# Nanobody variants against a bacterial phospholipid/glycerol acyltransferase domain-containing protein

Target sequence: MKDIKITDNHPVKKRKKLGPIGRFLLKLVNWNIVGNLPDKKRIIIASAPHSSTFDAIYAYFVCLAVDLKFYFLGSVSMFTRIVVPLPFKKNPDKLGIPHPFGAFQNKRLIEFGGIPVWRAKSTGVTQQVIEQLETKEKFILYLTVEGEMKTNQTIKSGFHYIGKALDATIVPTKIDYKNRRFELMDVLELTDSVEVDKEALMDRYHLVQGKNKTFFKPGSK

Starting nanobody, numbered sequentially: QLQLVESGGGLVQPGGSLRLSCEASGFPLELMSLGWYRQAPGKQRELVAYITLKGNTIYADSVKGRFTISRDNAKNTVYLQMNSLRPEDTAIYYCAKAMTLGGRVRPSYWGKGTPVTVSS

Co-folded model of the target and the binder:
Amino acid sequence: MKDIKITDNHPVKKRKKLGPIGRFLLKLVNWNIVGNLPDKKRIIIASAPHSSTFDAIYAYFVCLAVDLKFYFLGSVSMFTRIVVPLPFKKNPDKLGIPHPFGAFQNKRLIEFGGIPVWRAKSTGVTQQVIEQLETKEKFILYLTVEGEMKTNQTIKSGFHYIGKALDATIVPTKIDYKNRRFELMDVLELTDSVEVDKEALMDRYHLVQGKNKTFFKPGSK
Amino acid sequence: QLQLVESGGGLVQPGGSLRLSCEASGFPLELMSLGWYRQAPGKQRELVAYITLKGNTIYADSVKGRFTISRDNAKNTVYLQMNSLRPEDTAIYYCAKAMTLGGRVRPSYWGKGTPVTVSS
Repeated sequence: MKDIKITDNHPVKKRKKLGPIGRFLLKLVNWNIVGNLPDKKRIIIASAPHSSTFDAIYAYFVCLAVDLKFYFLGSVSMFTRIVVPLPFKKNPDKLGIPHPFGAFQNKRLIEFGGIPVWRAKSTGVTQQVIEQLETKEKFILYLTVEGEMKTNQTIKSGFHYIGKALDATIVPTKIDYKNRRFELMDVLELTDSVEVDKEALMDRYHLVQGKNKTFFKPGSK
Repeated sequence: QLQLVESGGGLVQPGGSLRLSCEASGFPLELMSLGWYRQAPGKQRELVAYITLKGNTIYADSVKGRFTISRDNAKNTVYLQMNSLRPEDTAIYYCAKAMTLGGRVRPSYWGKGTPVTVSS
């Protein structure tokens, strides 16, 4: 847990009160983060493969435990509603049930690094993220690069376009259930080809054991 | 690879108008903010106008009310409409990818430039 070196280029979090709680929770669930962040001001943590909803819980515990400010994406429903499975809802921006403390919930999630995105808007999610981050001198964006938690997964383009637009450094990160850790890997150098970059990123996640002990392979082409 | 190609410069008389174009290729325009800069002979390069992804604009005081920056994402092009041109507007005009960092517009990539000469 103490292996992450922080430099002057890294964004530090304003609220460190919850760090001991986060470290305790990680110890309770036997989960860790390993590897190093590059000495860069703007970083995208490109995480995969996702094999369980618990991935988000463990990532949240890491966010509590480290001294670094992380940004993460969330549907706008997550920011103001009690999100419950509603089989008849079609609008991804209105999932769940509104409640009287929605404004407070929104404020707290934004303070914790939440970036609200409207998935039903014609303005794509990539543009919305760039708009919200382009004025920040330093950031670490946690980005899940897979569209769905399936065994035949593909890589979304967002890491490539956000990275190039914001001159950000891509850090591929394995979610490794065999060793119960997030592993920060060596920087991925972006090219001019989104498809080349997607293949390179997918190759980084080869043979990682998921929560259900299935091994993920790179998707075919 | 991102390329920014300026066009529309030339010779014009005082009081005249020009429209500069900056065509981006190799990266979607809707994903970046851009600015126009100019460099007069013997002077430092200065920001003229800046437009964000959302279309918000910033102008240098010396060109306010005379110049208009706009973007057409479908054509991957940013424009600078220059009206009421003066001899002091004579410069090489550069298109640049830029971000607002630390309260200042900071360029990270430059086009080759297009010369504008305002003289009788």

All structures and binding outcomes here are computed predictions, not measurements.

## M99L in CDR3

With M99L, the binder is expected to bind more tightly than the starting design. Both side chains pack against target L166 and D167, and binder L53 gains a contact with target E134. The less flexible leucine may fit this site better. This design becomes the baseline.

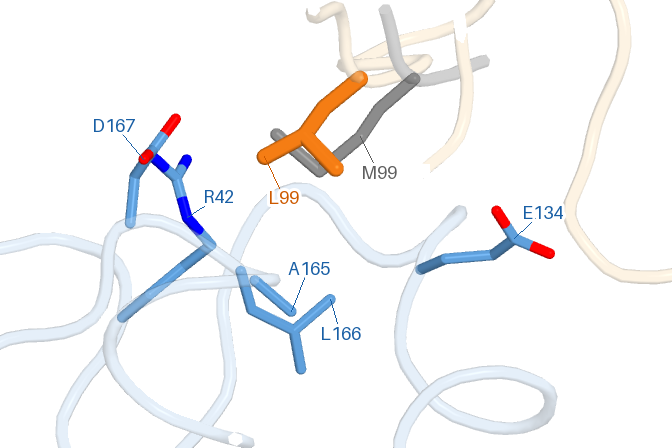
M99L beside target L166 and D167, with the old side chain gray, the new one orange and target residues blue. The close-ups each come from a single predicted structure, whose polar contacts are dashed; a bond that most other predictions lack is treated as absent in the text.

## L53K in CDR2

Against the baseline, the L53K variant loses heavily on predicted affinity. Leucine rests against target I130, E131 and E134, whereas the lysine variant cannot be placed reliably. Despite the nearby glutamates, this patch seems to favor nonpolar packing over a positive charge.

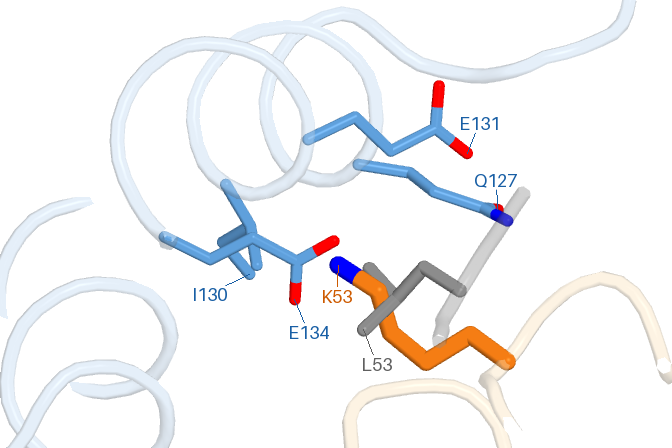
L53K near target I130, E131 and E134.

## M32L in CDR1

Introducing M32L is predicted to raise binding. Neither residue touches the target consistently, so the contacts do not explain the gain, although an effect on loop shape is possible. The change joins M99L in the baseline.

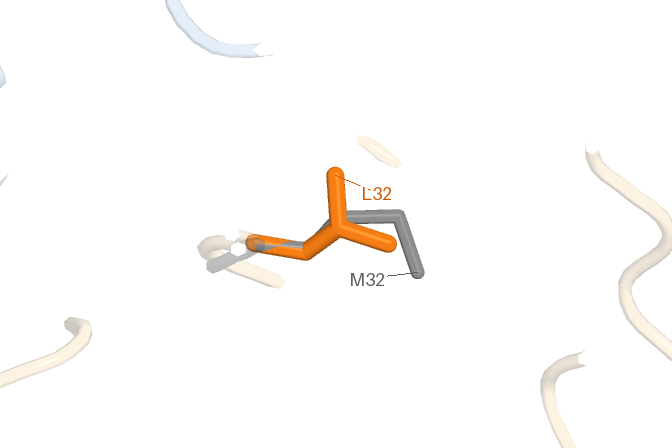
M32L, with no target residue close enough to draw.

## L99M in CDR3

Relative to the baseline, L99M makes the modelled interaction weaker. Methionine keeps target L166 but loses D167. Binder Q1 and L101 gain contacts, while E30 leaves target Q127, T52 leaves target E134, and L53 loses its backbone hydrogen bond to E134. Leucine stays.

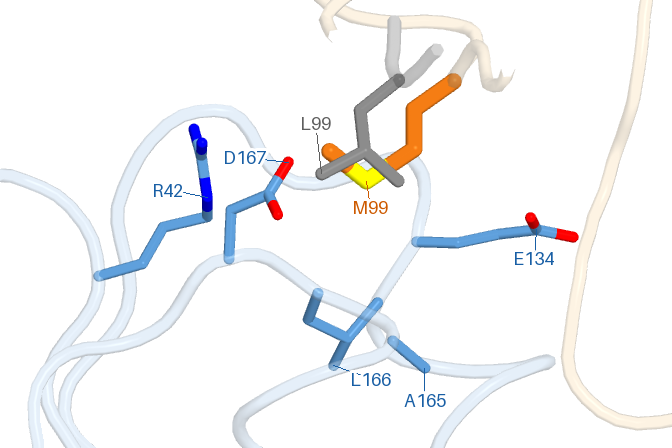
L99M near target E134, L166 and D167.

## S108Y in CDR3

With S108Y, the binder is expected to bind far less tightly. Serine hydrogen-bonds to target D167, whereas tyrosine only lies against it. Binder E30 and L53 also lose their contacts with target Q127 and E134, respectively. The bulky ring probably both forfeits a useful bond and shifts the binder.

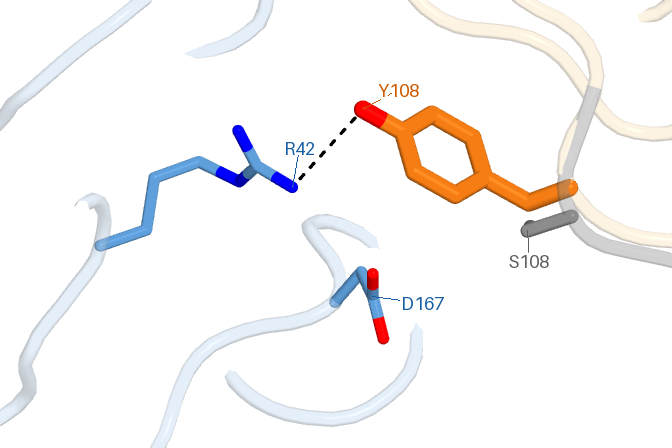
S108Y near target R42 and D167.

## E30L in CDR1

The E30L variant roughly ties with the baseline on predicted affinity and is not retained. Leucine meets target Q127 as glutamate does, suggesting that this contact needs no charge. Target E134 loses its packing with binder T52 and its hydrogen bond to the L53 backbone, at no evident net cost.

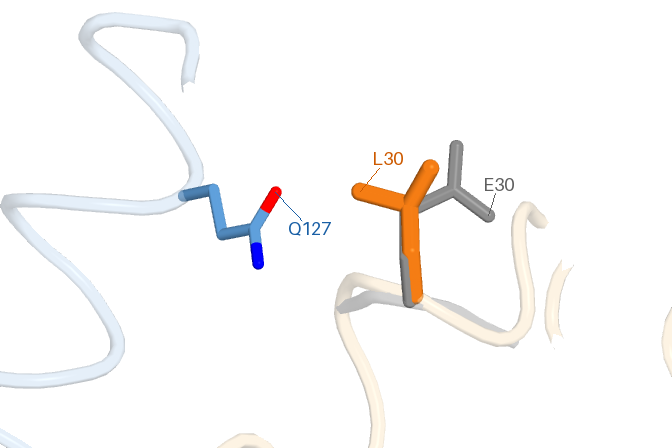
E30L beside target Q127.

## K97N in CDR3

Introducing K97N is predicted to lower binding sharply. Lysine forms a salt bridge with target D167, hydrogen-bonds to the backbone of K164 and A165, and packs against A165. With asparagine, no dependable binding arrangement emerges, probably because it lacks both the reach and the charge.

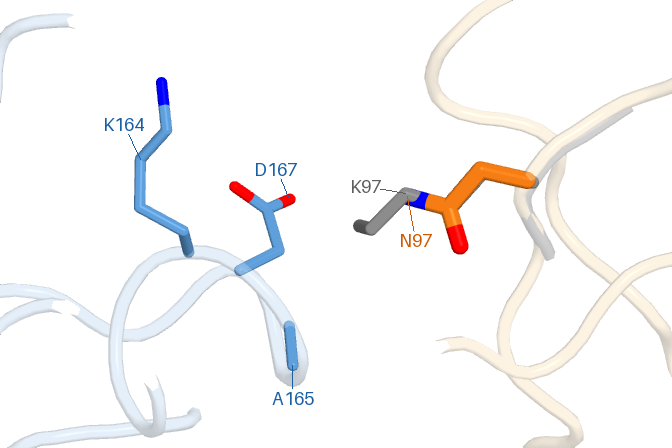
K97N near target K164, A165 and D167.

## E30K in CDR1

Relative to the baseline, E30K makes the modelled interaction neither clearly stronger nor weaker. Lysine only grazes target Q127, against which glutamate packs, and binder L101 loses target E137. Position 30 appears to tolerate either charge or none, and glutamate stays.

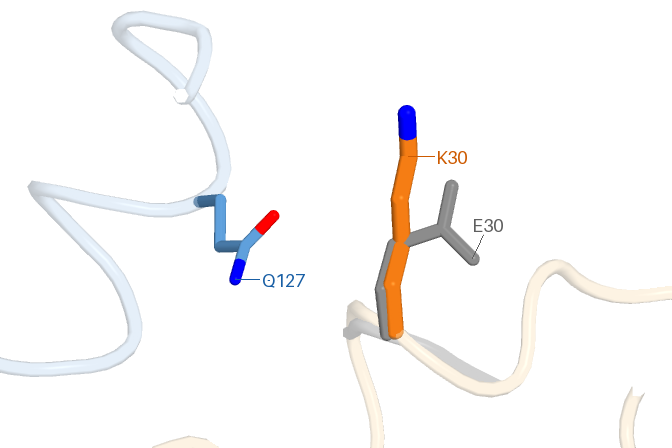
E30K beside target Q127.

## T100L in CDR3

With T100L, the binder is expected to bind more tightly. Threonine merely brushes target E134, T135 and K136, while leucine settles against T135, as binder L101 now does too. The larger nonpolar side chain plausibly covers the T135 methyl group better. The change enters the baseline.

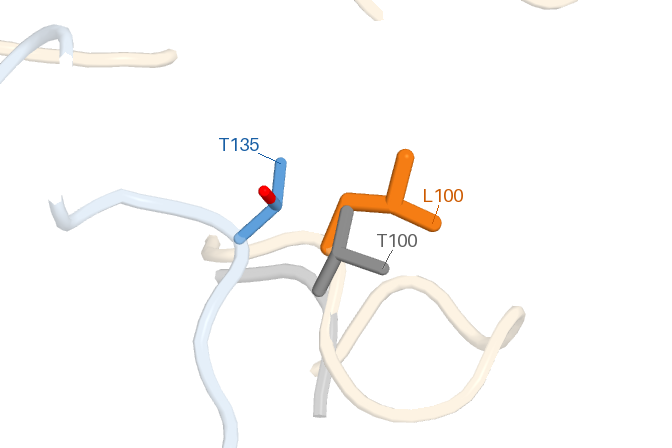
T100L beside target T135.

## L99M in CDR3

Against the updated baseline, the L99M variant loses on predicted affinity. Methionine touches target D167 as well as L166, and binder R106 gains a salt bridge with target E137, but L100 comes away from target T135. That lost packing may outweigh the additions, and leucine is kept.

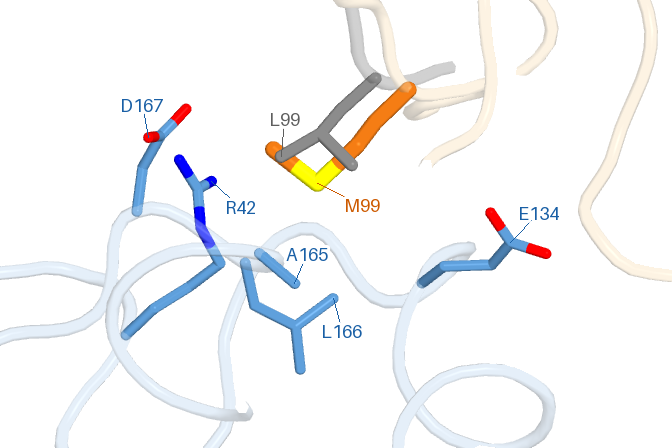
L99M near target A165, L166 and D167.

## L101H in CDR3

Introducing L101H is predicted to leave binding about the same. Histidine preserves leucine's contacts with target T135 and E137 and adds R42. These polar surroundings seem to accept either side chain, and the baseline keeps leucine.

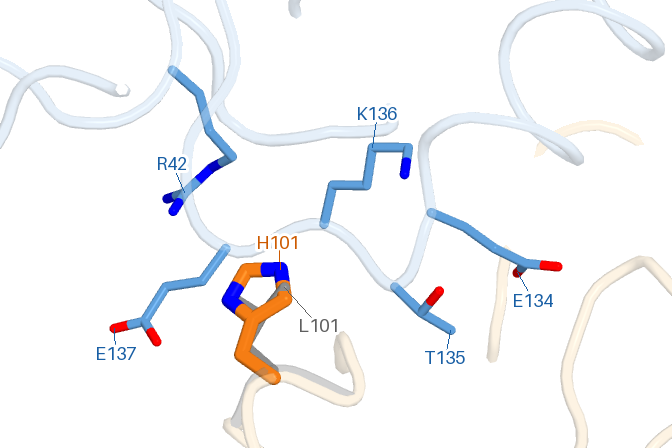
L101H near target R42, T135 and E137.

## L99V in CDR3

Relative to the baseline, L99V makes the modelled interaction weaker. Valine retains target L166 and adds D167, and binder L100 and L101 reach target R42. However, binder K97 loses its hydrogen bond to the target A165 backbone, and L101 leaves target T135. The shorter side chain may seat the loop less favorably.

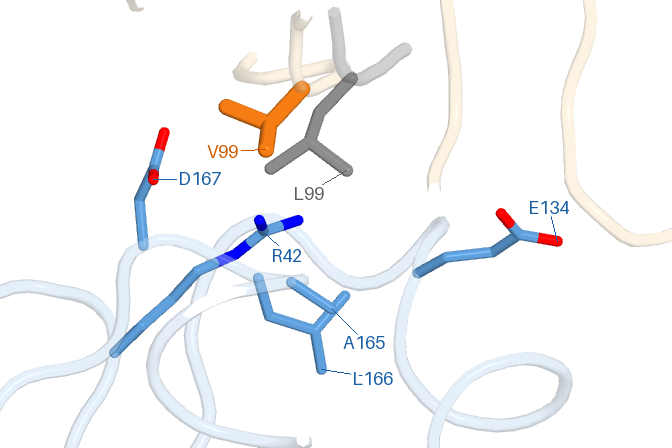
L99V near target R42, A165, L166 and D167.

## L100I in CDR3

With L100I, the binder is expected to bind less tightly. Leucine packs against target T135, but isoleucine only skims E134 and T135, and binder L101 trades T135 for target R42. Because the two residues are isomers, shape is the likely cause: isoleucine, like the original threonine, branches next to the backbone.

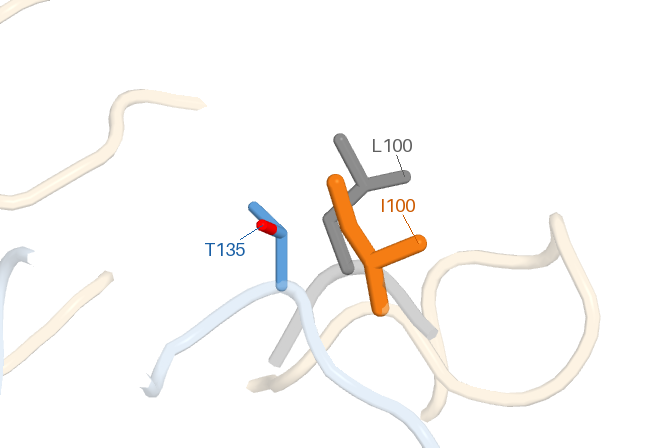
L100I beside target T135.

## S33R in CDR1

Against the baseline, the S33R variant loses by a wide margin on predicted affinity. Arginine replaces serine's hydrogen bond to target E134 with packing and a salt bridge, and bonds to the target A165 backbone. Binder K97 loses its own bond to that backbone, and L101 loses target T135. The long side chain may gain its contacts by displacing better ones.

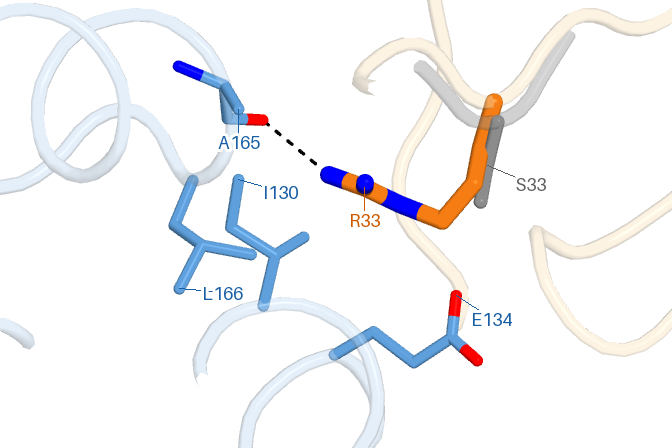
S33R near target E134 and A165.

## L53E in CDR2

Introducing L53E is predicted to lower binding greatly. Leucine's packing against target I130, E131 and E134 gives way to an uncertain placement of the binder. Repulsion from the glutamates may contribute, but lysine also fares badly here, so lost nonpolar packing is the likelier shared cause.

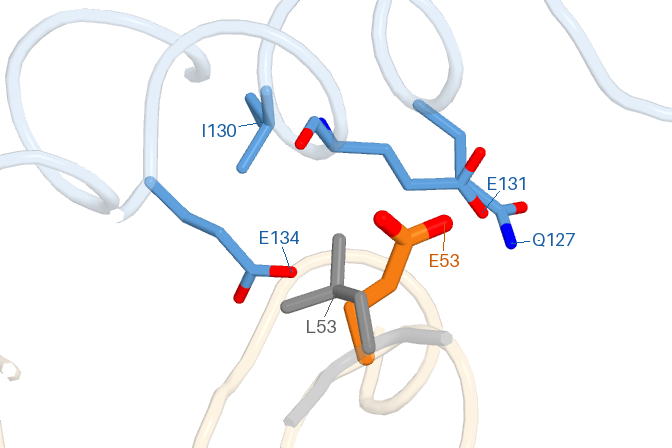
L53E overlaid on the baseline pose, near target I130, E131 and E134.

## K97E in CDR3

Relative to the baseline, K97E makes the modelled interaction far weaker. The variant has no reliable position on the target. Glutamate cannot reproduce lysine's bonds to the target backbone and would face D167 with a like charge. Together with K97N, this suggests a need for a long, positive side chain.

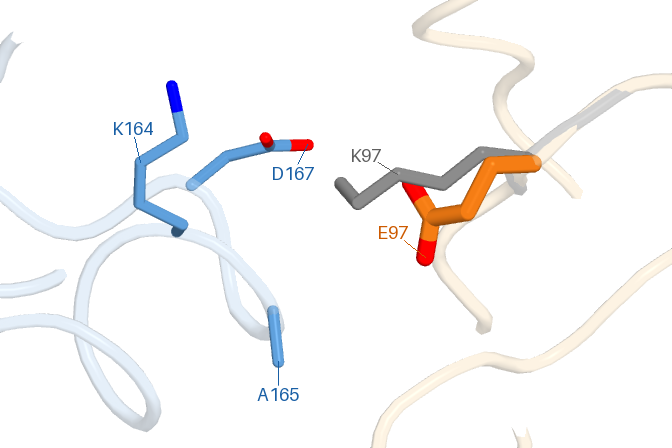
K97E overlaid on the baseline pose, near target K164, A165 and D167.

## F27H in CDR1

With F27H, the binder is expected to bind much less tightly. Phenylalanine spans target Y161, K164 and A165, whereas histidine keeps only Y161, although binder L32 now reaches A165. The smaller, more polar ring probably covers this helical surface less well, and phenylalanine stays.

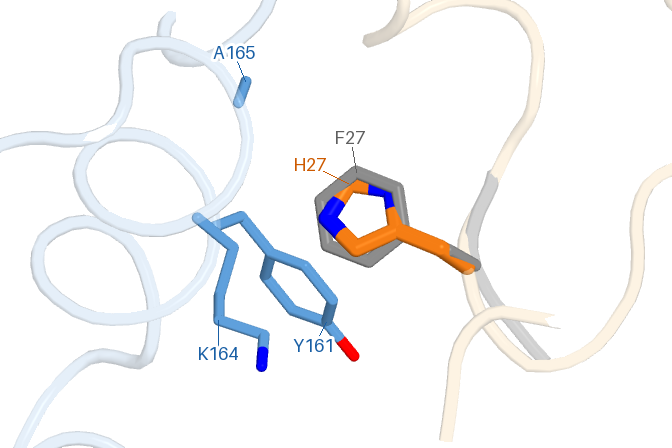
F27H near target Y161, K164 and A165.

## Final design

The best design carries M32L, M99L and T100L. It is predicted to bind far better than the starting nanobody, and its interface is modelled with confidence.

Final sequence: QLQLVESGGGLVQPGGSLRLSCEASGFPLELLSLGWYRQAPGKQRELVAYITLKGNTIYADSVKGRFTISRDNAKNTVYLQMNSLRPEDTAIYYCAKALLLGGRVRPSYWGKGTPVTVSS

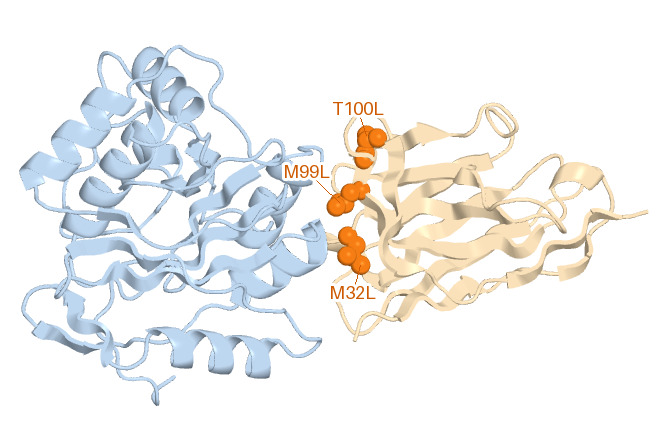
The final complex, with the target pale blue, the binder pale orange and the side chains changed by M32L, M99L and T100L as orange spheres.

## What the target favors

The predictions favor nonpolar packing against the target's helices. Binder F27 covers target Y161, K164 and A165, and binder L53 covers target I130, E131 and E134. Binder P28 and L31 also lie on these helices but are not varied.

The favored polar contacts center on two target acids. D167 pairs with the long, positive binder K97 and the small hydroxyl side chain of S108, while target E134 takes a hydrogen bond from binder S33.

Leucine is the preferred residue among those tried at binder position 99, against target L166, at 100, against target T135, and at 32, where the benefit appears indirect. Positions 30 and 101 tolerate the alternatives tested.

The predictions argue against either charge at 53, histidine at 27, loss of lysine at 97, bulky replacements at 33 or 108, methionine at 32 or 99, and side chains that branch next to the backbone at 99 or 100. They also give little reason to pursue a new contact, even a salt bridge, at the expense of existing ones.